# Designing a minibinder for NusB

The target is the transcription antitermination protein NusB from Kordiimonadales.

Target sequence: MAQKNKSGGARSAARLAAVQATYQLLMSEEPNAVLTIDEYKKHRLGKEIEGIEFAKADEKLFSDVVEGTWNRAEELNSLIGSSLKDGWSTDRLEKLIHAILLTGAYELSARPDVPTAVIITEYVDVTHAFCERQEASFVNGVLDKIGKTVRS

Starting binder: MKLSREKTKAIIKRMKKILKKAEREGSKAYYILVALYTMGQSLLKQPYPELVKEAKKLLKKAEKVRKRN

Here is the predicted structure of the unmutated complex.
Amino acid sequence: MAQKNKSGGARSAARLAAVQATYQLLMSEEPNAVLTIDEYKKHRLGKEIEGIEFAKADEKLFSDVVEGTWNRAEELNSLIGSSLKDGWSTDRLEKLIHAILLTGAYELSARPDVPTAVIITEYVDVTHAFCERQEASFVNGVLDKIGKTVRS
Amino acid sequence: MKLSREKTKAIIKRMKKILKKAEREGSKAYYILVALYTMGQSLLKQPYPELVKEAKKLLKKAEKVRKRN
Repeated sequence: MAQKNKSGGARSAARLAAVQATYQLLMSEEPNAVLTIDEYKKHRLGKEIEGIEFAKADEKLFSDVVEGTWNRAEELNSLIGSSLKDGWSTDRLEKLIHAILLTGAYELSARPDVPTAVIITEYVDVTHAFCERQEASFVNGVLDKIGKTVRS
Repeated sequence: MKLSREKTKAIIKRMKKILKKAEREGSKAYYILVALYTMGQSLLKQPYPELVKEAKKLLKKAEKVRKRN
């Protein structure tokens, strides 16, 4: 999966981190978005992890996506649920896929300044980091439906 | 962050899948490796020594994949 242009590298890194942070929140016994965001800003958004150098994540985008996603989770789950096939519910989703859909749905709903195709491509690319092509296709389809709902 | 034993096992299972993917992707695995390292770091503070050891093994394997490419 190719990284975007240089100016987009920081935003792509932020989205990857936001999915990871949201996944942690979904898996946590006592989730706390404020503390999770703080930990990531201190330790996980830098230019280097385990000797690997990569684009420094856009901290403002990271914070906005994680906090916004978590604060609006009920609304976002309703959007996701409406976009699933009959008989499916969001609590049946594997938690990593659920985190990707929540963060993608948030951006589609809350960031009209970012084109729909850019948001969908970014979260499909994040899915390729964690999952296989089948999961990425599923994410693409769900986010496409949500985008059509919230972005007329 | 505090995870149950069950959730820690689930994350380790996901890490194994991501590692297999990184091994398949070869020189293009760097993006996948960043995801793997971030996920593994979240496990190192958990109070399940056998699972922490397993996460550390996976991170060590990820380093070998990085060095080959």

Every structure and outcome here is computed, with variants judged by how their modelled interfaces look and never by experiment.

## The binder's N-terminal end and second helix

In the starting binder, our first incumbent, Lys7 rests on target Met27 and Gln41 hydrogen-bonds to target Glu50. What do the binder substitutions Lys7Tyr and Gln41Leu do?

They are predicted to destabilize the complex greatly. Tyr7 still meets target Met27, but Leu41 trades the hydrogen bond for contact with target Ile49. Binder residues 2 to 4 also lose contacts with target Met27 and Glu29, so either site could be responsible.

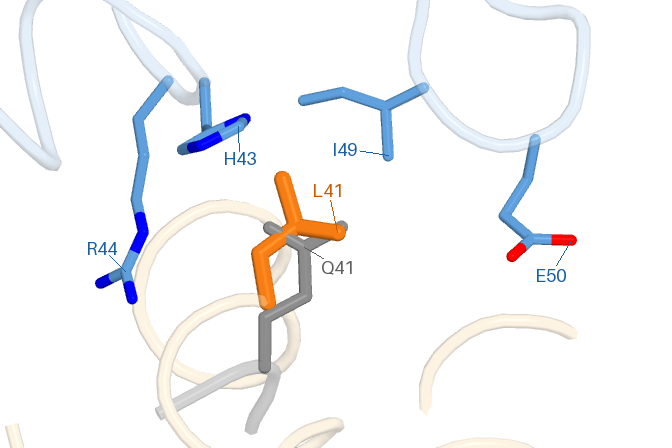
Gln41Leu beside target Arg44, Ile49 and Glu50, with the old side chain gray, the new one orange and target residues blue. Throughout, dashed lines are the polar contacts of just the one model drawn; the description keeps to bonds found in a majority of the models.

Binder Lys7 and Ile11 both touch target Met27, and Ile11 also meets target Tyr23. How does Lys7Ser with Ile11Met fare?

Predicted stability is essentially unchanged, so the incumbent stays. Ser7 hydrogen-bonds to the backbone of target Met27, while Met11 keeps both of isoleucine's partners, probably preserving the hydrophobic cover.

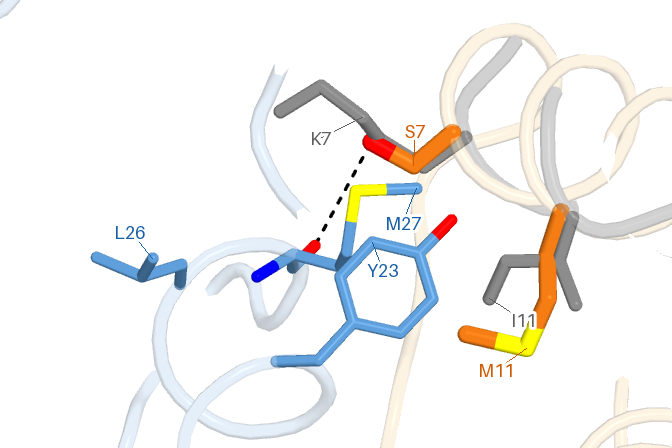
Ile11Met and Lys7Ser near target Tyr23 and Met27.

What about Met1Tyr, Lys7Ala, Ile32Leu and Tyr37Asp together? The original residues touch, respectively, target Gln24 and Ser28, Met27, Ala129, and Glu50 and Ile52.

This variant is predicted to destabilize the complex. Tyr1 hydrogen-bonds to target Gln24, and Ala7 and Leu32 keep their partners. Asp37 forms a salt bridge with target Lys47 but gives up the ring's contacts, perhaps a poor exchange.

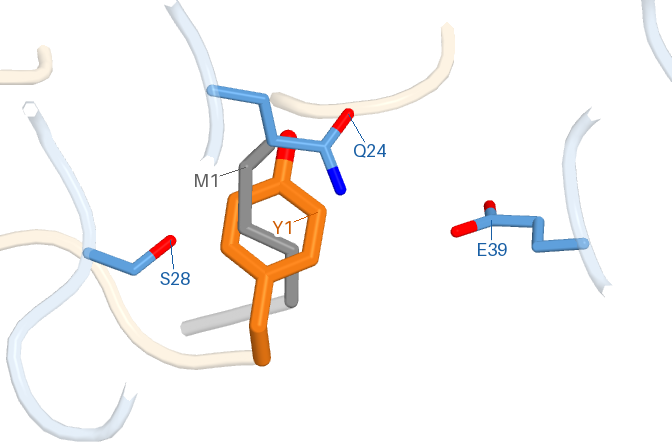
Met1Tyr near target Gln24 and Ser28.

Binder Tyr37 lies against target Glu50 and Ile52, and Thr38 against target Gln20 and Tyr40. What follows from Tyr37Leu and Thr38Ser?

The binder adopts a different pose with about the same predicted stability, and the incumbent remains. Leu37 only grazes target Ile52, while Ser38 hydrogen-bonds to target Gln20 and Arg44 and touches Phe54. These polar gains may offset the lost packing.

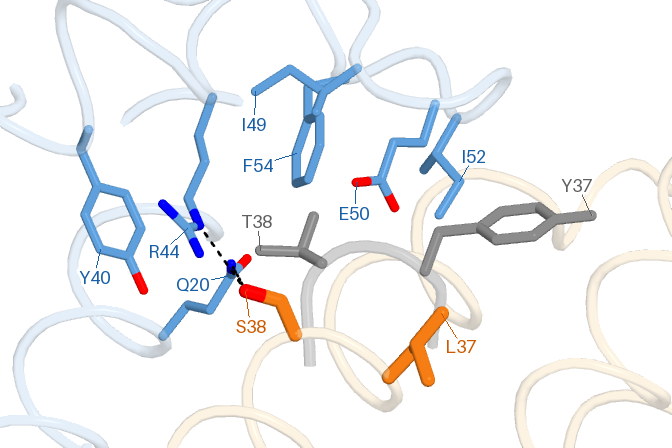
Thr38Ser and Tyr37Leu among target Gln20, Arg44, Ile52 and Phe54.

Binder Ser4 makes a backbone hydrogen bond with target Glu29. What happens when Ser4Asp accompanies Tyr37His, replacing the ring beside target Glu50 and Ile52?

A large destabilization is predicted. Asp4 keeps the bond but brings a negative charge close to target Glu29, and His37 touches target Ile49 in place of tyrosine's partners. Repulsion and reduced packing could both contribute.

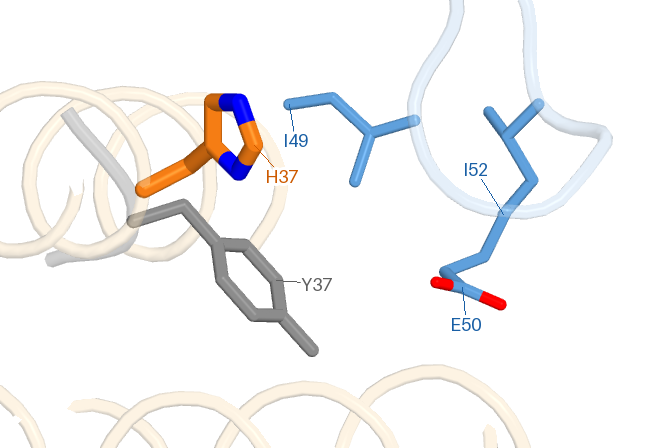
Tyr37His beside target Ile49, Glu50 and Ile52.

Binder Arg24 forms a salt bridge with target Glu132, and Tyr31 touches target Leu16. How do Arg24Pro and Tyr31Lys fare with Tyr37Phe and Thr38Asn, which alter the contacts to target Glu50, Ile52, Gln20 and Tyr40?

The combination is predicted to destabilize the complex severely, and the pose changes. Asn38 hydrogen-bonds to target Gln20, Tyr40 and Arg44, and Phe37 retains target Ile52. However, Lys31 hardly reaches target Leu16, and Pro24 loses the salt bridge and may distort its helix.

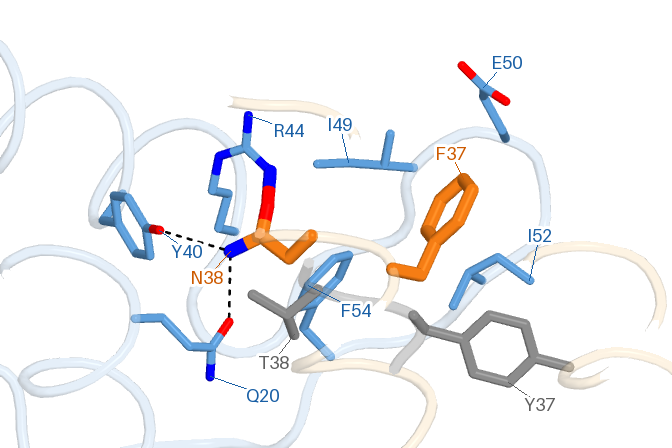
Thr38Asn and Tyr37Phe among target Gln20, Tyr40, Arg44 and Ile52.

## Around target Tyr23, Met27 and Phe130

Binder Arg14 pairs with target Glu94, touches Leu96 and hydrogen-bonds to the backbone of Phe130. Binder Ala35 meets target Gln20 and Phe130, Met1 meets target Gln24 and Ser28, and Tyr37 meets target Glu50 and Ile52. What do Met1Asn, Arg14Tyr, Ala35Ile and Tyr37Met do?

They are predicted to destabilize the complex sharply. Asn1 finds hydrogen bonds to target Asn32 and Thr36, but Tyr14 lacks arginine's polar links and Met37 has no lasting partner. Ile35 now meets target Leu16, Ala17 and Gln20, and its bulk may explain why binder Met39 leaves target Phe130.

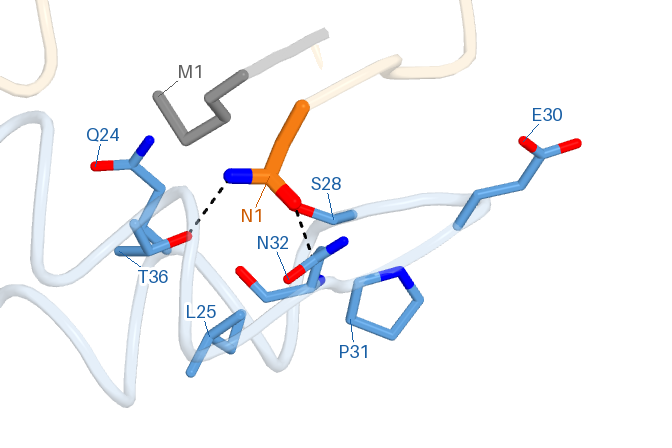
Met1Asn near target Ser28, Asn32 and Thr36.

Binder Met39 nestles among target Tyr23, Leu96 and Phe130, next to Arg14's links to target Glu94, Leu96 and Phe130. What is the effect of Arg14Leu with Met39Gln?

The modelled complex is destabilized. Leu14 covers target Tyr23, Leu96 and Phe130 but cannot form a salt bridge, while Gln39 retains only Tyr23. The polar amide probably suits this hydrophobic patch less well than methionine.

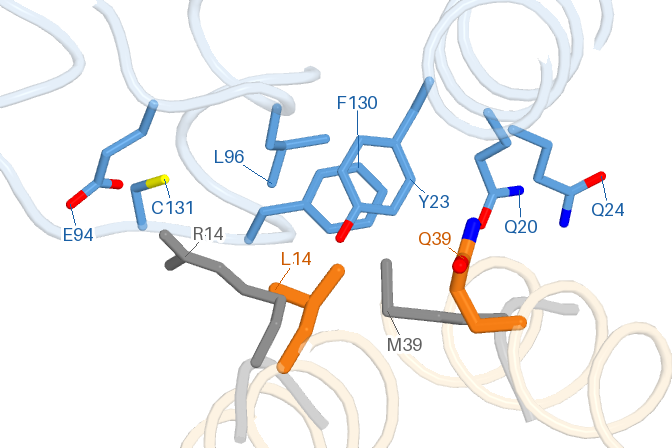
Arg14Leu and Met39Gln near target Tyr23, Glu94, Leu96 and Phe130.

Binder Leu3 and Lys7 both lean on target Met27. Where do Leu3Arg and Lys7Met lead?

Predicted stability hardly moves, and the incumbent stays. The binder takes another pose in which neither new residue holds a contact, so this says little about what the original site prefers.

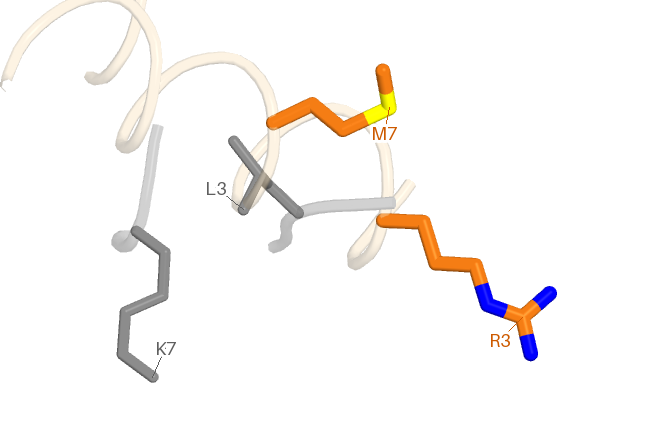
Leu3Arg and Lys7Met, with the old binder laid onto the new pose and no target residue close enough to draw.

Binder Ile18 sits against target Phe130, and Ser4 has its backbone bond to target Glu29. What comes of Ser4Thr and Ile18Glu?

The pair is predicted to destabilize the complex greatly, leaving no reliable binding arrangement. Burying a carboxylate against an aromatic ring is a plausible cost, although the two substitutions cannot be separated.

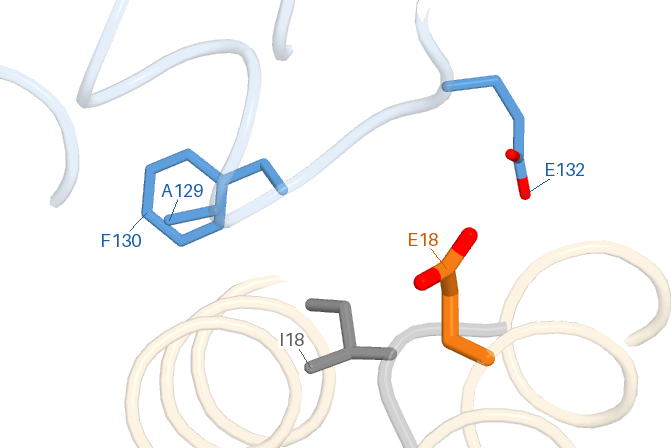
Ile18Glu near target Ala129, Phe130 and Glu132.

Binder Ile11 touches target Tyr23 and Met27, and Ile32 touches target Ala129. What if each loses one carbon, through Ile11Val and Ile32Val?

The prediction is a less stable complex. Val11 keeps target Tyr23 but loses Met27, and Val32 scarcely reaches target Ala129. The shorter side chains seem to leave gaps that nothing here fills.

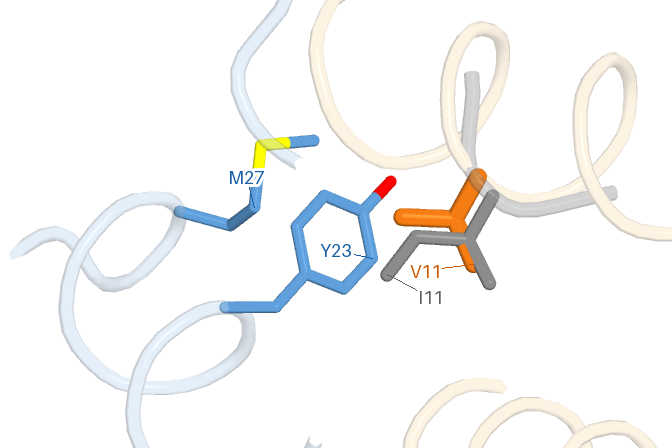
Ile11Val beside target Tyr23 and Met27.

Binder Arg14 and Arg24 form salt bridges with target Glu94 and Glu132, respectively. How do Arg14Lys and Arg24Lys, which keep the charges, compare?

The predicted effect is neutral, and the incumbent remains. The pose changes and neither lysine has a steady partner, so lysine is not simply taking over arginine's role. The contacts do not explain the tie.

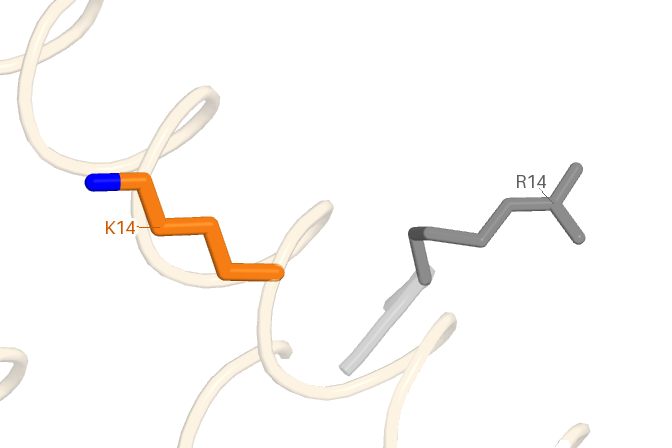
Arg14Lys, with the old binder laid onto the new pose and no target residue close enough to draw.

## The binder's tip and the face toward target Leu16

Binder Met1 lies against target Gln24 and Ser28, and Tyr31 against target Leu16. What do Met1Gln and Tyr31Asn bring?

They are predicted to stabilize the complex, and this variant becomes the incumbent. Gln1 hydrogen-bonds to the backbone of target Asn32. Asn31 keeps contact with target Leu16, which binder Val34 now also reaches. A polar anchor and closer helix packing may both help.

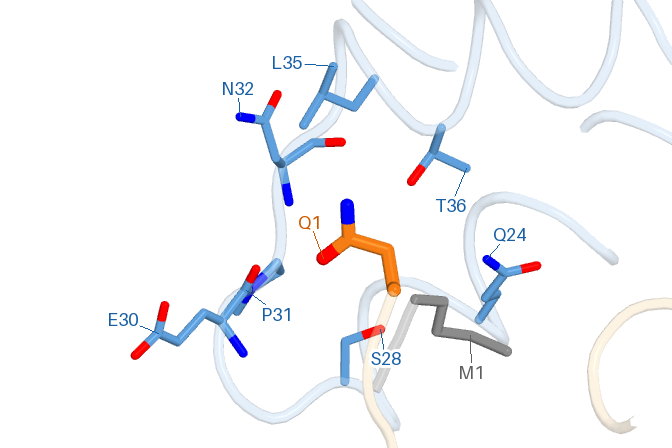
Met1Gln near target Gln24, Ser28 and Asn32.

Binder Asn31 now touches target Leu16, while Thr38 meets target Gln20 and Tyr40. How does Asn31Arg with Thr38Ser fare?

The computed complex is stabilized, and both substitutions enter the incumbent. Arg31 stays against target Leu16, and Ser38 keeps target Gln20 while adding a backbone hydrogen bond with Arg44. Binder Ala35 loses its bond to target Gln20 but gains contact with Ala129, suggesting that the helix settles differently.

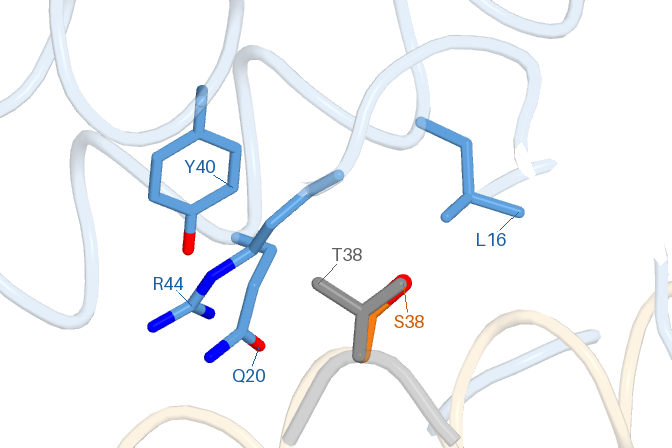
Thr38Ser near target Gln20, Tyr40 and Arg44.

## The edges of the interface

Binder Ser4 bonds to target Glu29, Lys21 engages target His128 and Cys131, Ile32 touches target Ala129, and Lys67 pairs with target Glu50. What results from Ser4Gly, Lys21Ala, Ile32Val and Lys67Glu?

Strong destabilization is predicted. Gly4 only brushes target Glu29, and the other three lose steady contact. Weakening several separate anchors at once probably adds up.

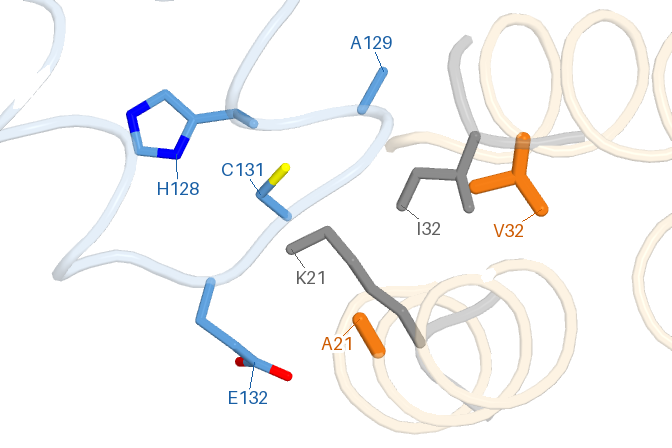
Lys21Ala and Ile32Val near target His128, Ala129 and Cys131.

Binder Lys7 touches target Met27, Ser38 meets target Gln20 and Arg44, and Gln41 grazes that arginine. Binder Arg66 lies along target Ile49 to Ile52, with a salt bridge and a hydrogen bond to Glu50. What do Lys7Ile, Ser38Glu, Gln41Trp and Arg66Trp do?

This variant is predicted to be far less stable in complex. Ile7 keeps its partner, and Trp41 spreads over target Glu39, Tyr40, His43 and Arg44. But Glu38 loses the bond to target Arg44, and Trp66 retains only target Ile52. The added bulk apparently cannot replace the polar links.

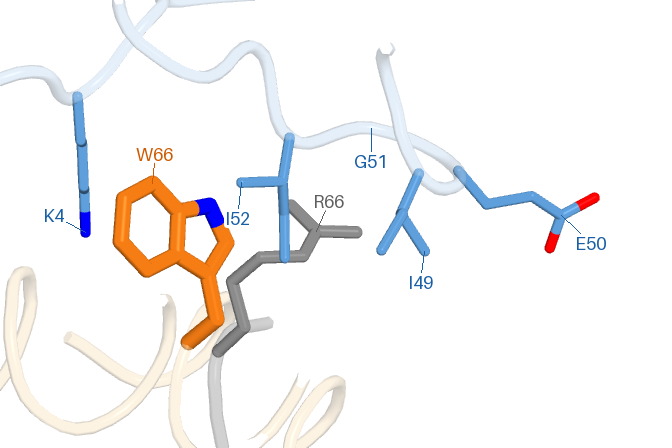
Arg66Trp beside target Ile49, Glu50 and Ile52.

Binder Leu3 and Ile11 touch target Met27, which Ala10 barely reaches. Ile11 also meets target Tyr23, and Ile32 meets target Ala129. What is the effect of Leu3Phe, Ala10Val, Ile11Thr and Ile32Thr?

Together they are predicted to stabilize the complex, giving a new incumbent. Phe3 covers target Gln24 and Met27, Val10 reaches Met27, and Thr11 hydrogen-bonds to target Tyr23. Thr32 makes only faint contact, but binder Ser42 gains hydrogen bonds to target Gln20, Gln24 and Tyr40. Unlike in the Ile11Val variant, larger neighbors may compensate for shortening position 11.

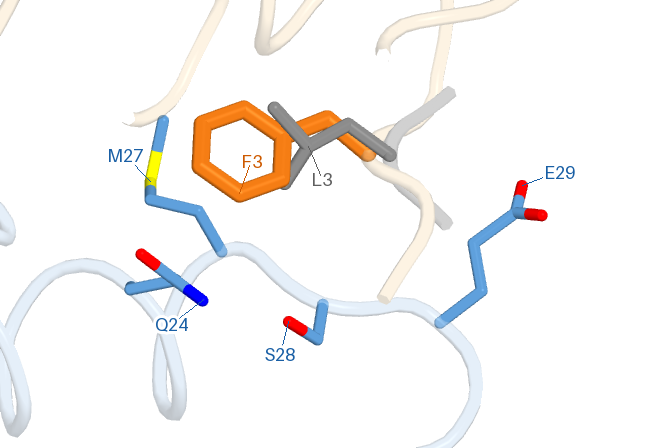
Leu3Phe near target Gln24 and Met27.

Binder Arg24 pairs with target Glu132, and Gln41 rests against target Arg44. What about Arg24Lys with Gln41Glu?

No real change in stability is predicted, so the incumbent stays. Glu41 forms salt bridges with target Arg44 and Lys47, while Lys24 loses its partner. The gain and loss may cancel.

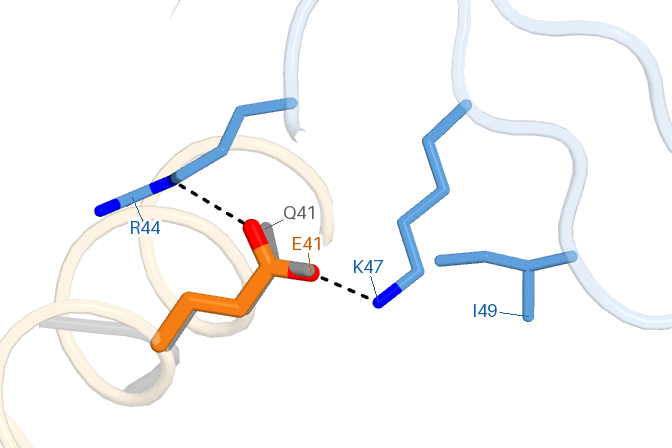
Gln41Glu near target Arg44 and Lys47.

Binder Ser4 now lightly touches target Met27 and Glu29, and Lys7 still lies on Met27. How do Ser4Phe and Lys7Val fare?

They are predicted to destabilize the complex drastically, and no trustworthy pose emerges. Phenylalanine may crowd the target's loop, and valine is less suited to a helix, but there are no contacts to confirm either idea.

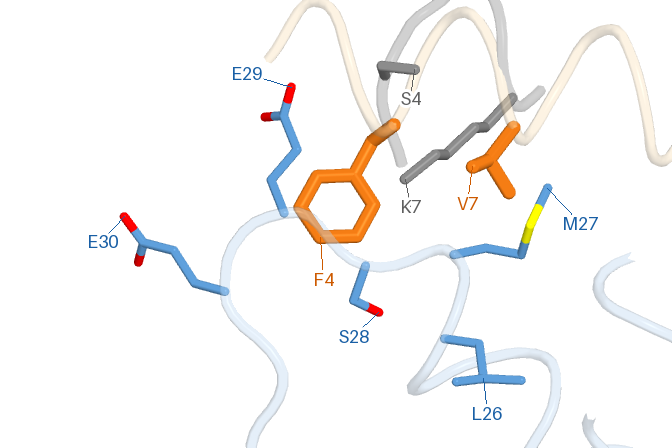
Ser4Phe and Lys7Val, laid onto the earlier design's pose near target Met27, Ser28 and Glu29.

## What this target wants from a binder

The best design carries Met1Gln, Leu3Phe, Ala10Val, Ile11Thr, Tyr31Arg, Ile32Thr and Thr38Ser. It is predicted to form a much more stable complex than the starting binder, with a confidently modelled interface.

Final binder: QKFSREKTKVTIKRMKKILKKAEREGSKAYRTLVALYSMGQSLLKQPYPELVKEAKKLLKKAEKVRKRN

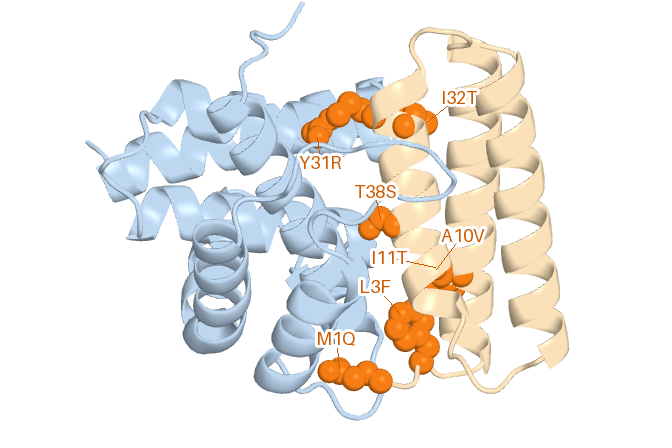
The final complex, with the target pale blue, the binder pale orange and side chains that differ from the start as orange spheres.

Because substitutions always came in groups, the preferences at individual positions are inferences. The predictions favor nonpolar cover for target Met27 from binder Phe3, Val10 and the stem of Lys7, with Thr11 bonding to target Tyr23. Binder Ile18, Ala35 and Met39 supply hydrophobic contact around target Phe130, while Val34 covers target Leu16 and Phe54, and Tyr37 covers target Ile49 and Ile52.

They also favor polar anchors around this packing: binder Gln1 toward target Ser28, Asn32 and Thr36, and small serines at binder positions 38 and 42 toward target Arg44 and its neighbors. Long, basic side chains suit binder positions 14, 21, 24 and 66, facing target Glu94, the His128 backbone, Glu132 and Glu50, respectively.

The predictions argue against polar or charged replacements for binder Ile18 and Met39, and against trading Arg14 or Arg66 for hydrophobic residues. Binder Ser4 and Tyr37 are best left alone: every variant that replaces Ser4 is predicted to destabilize the complex greatly, and none that replaces Tyr37 is predicted to stabilize it.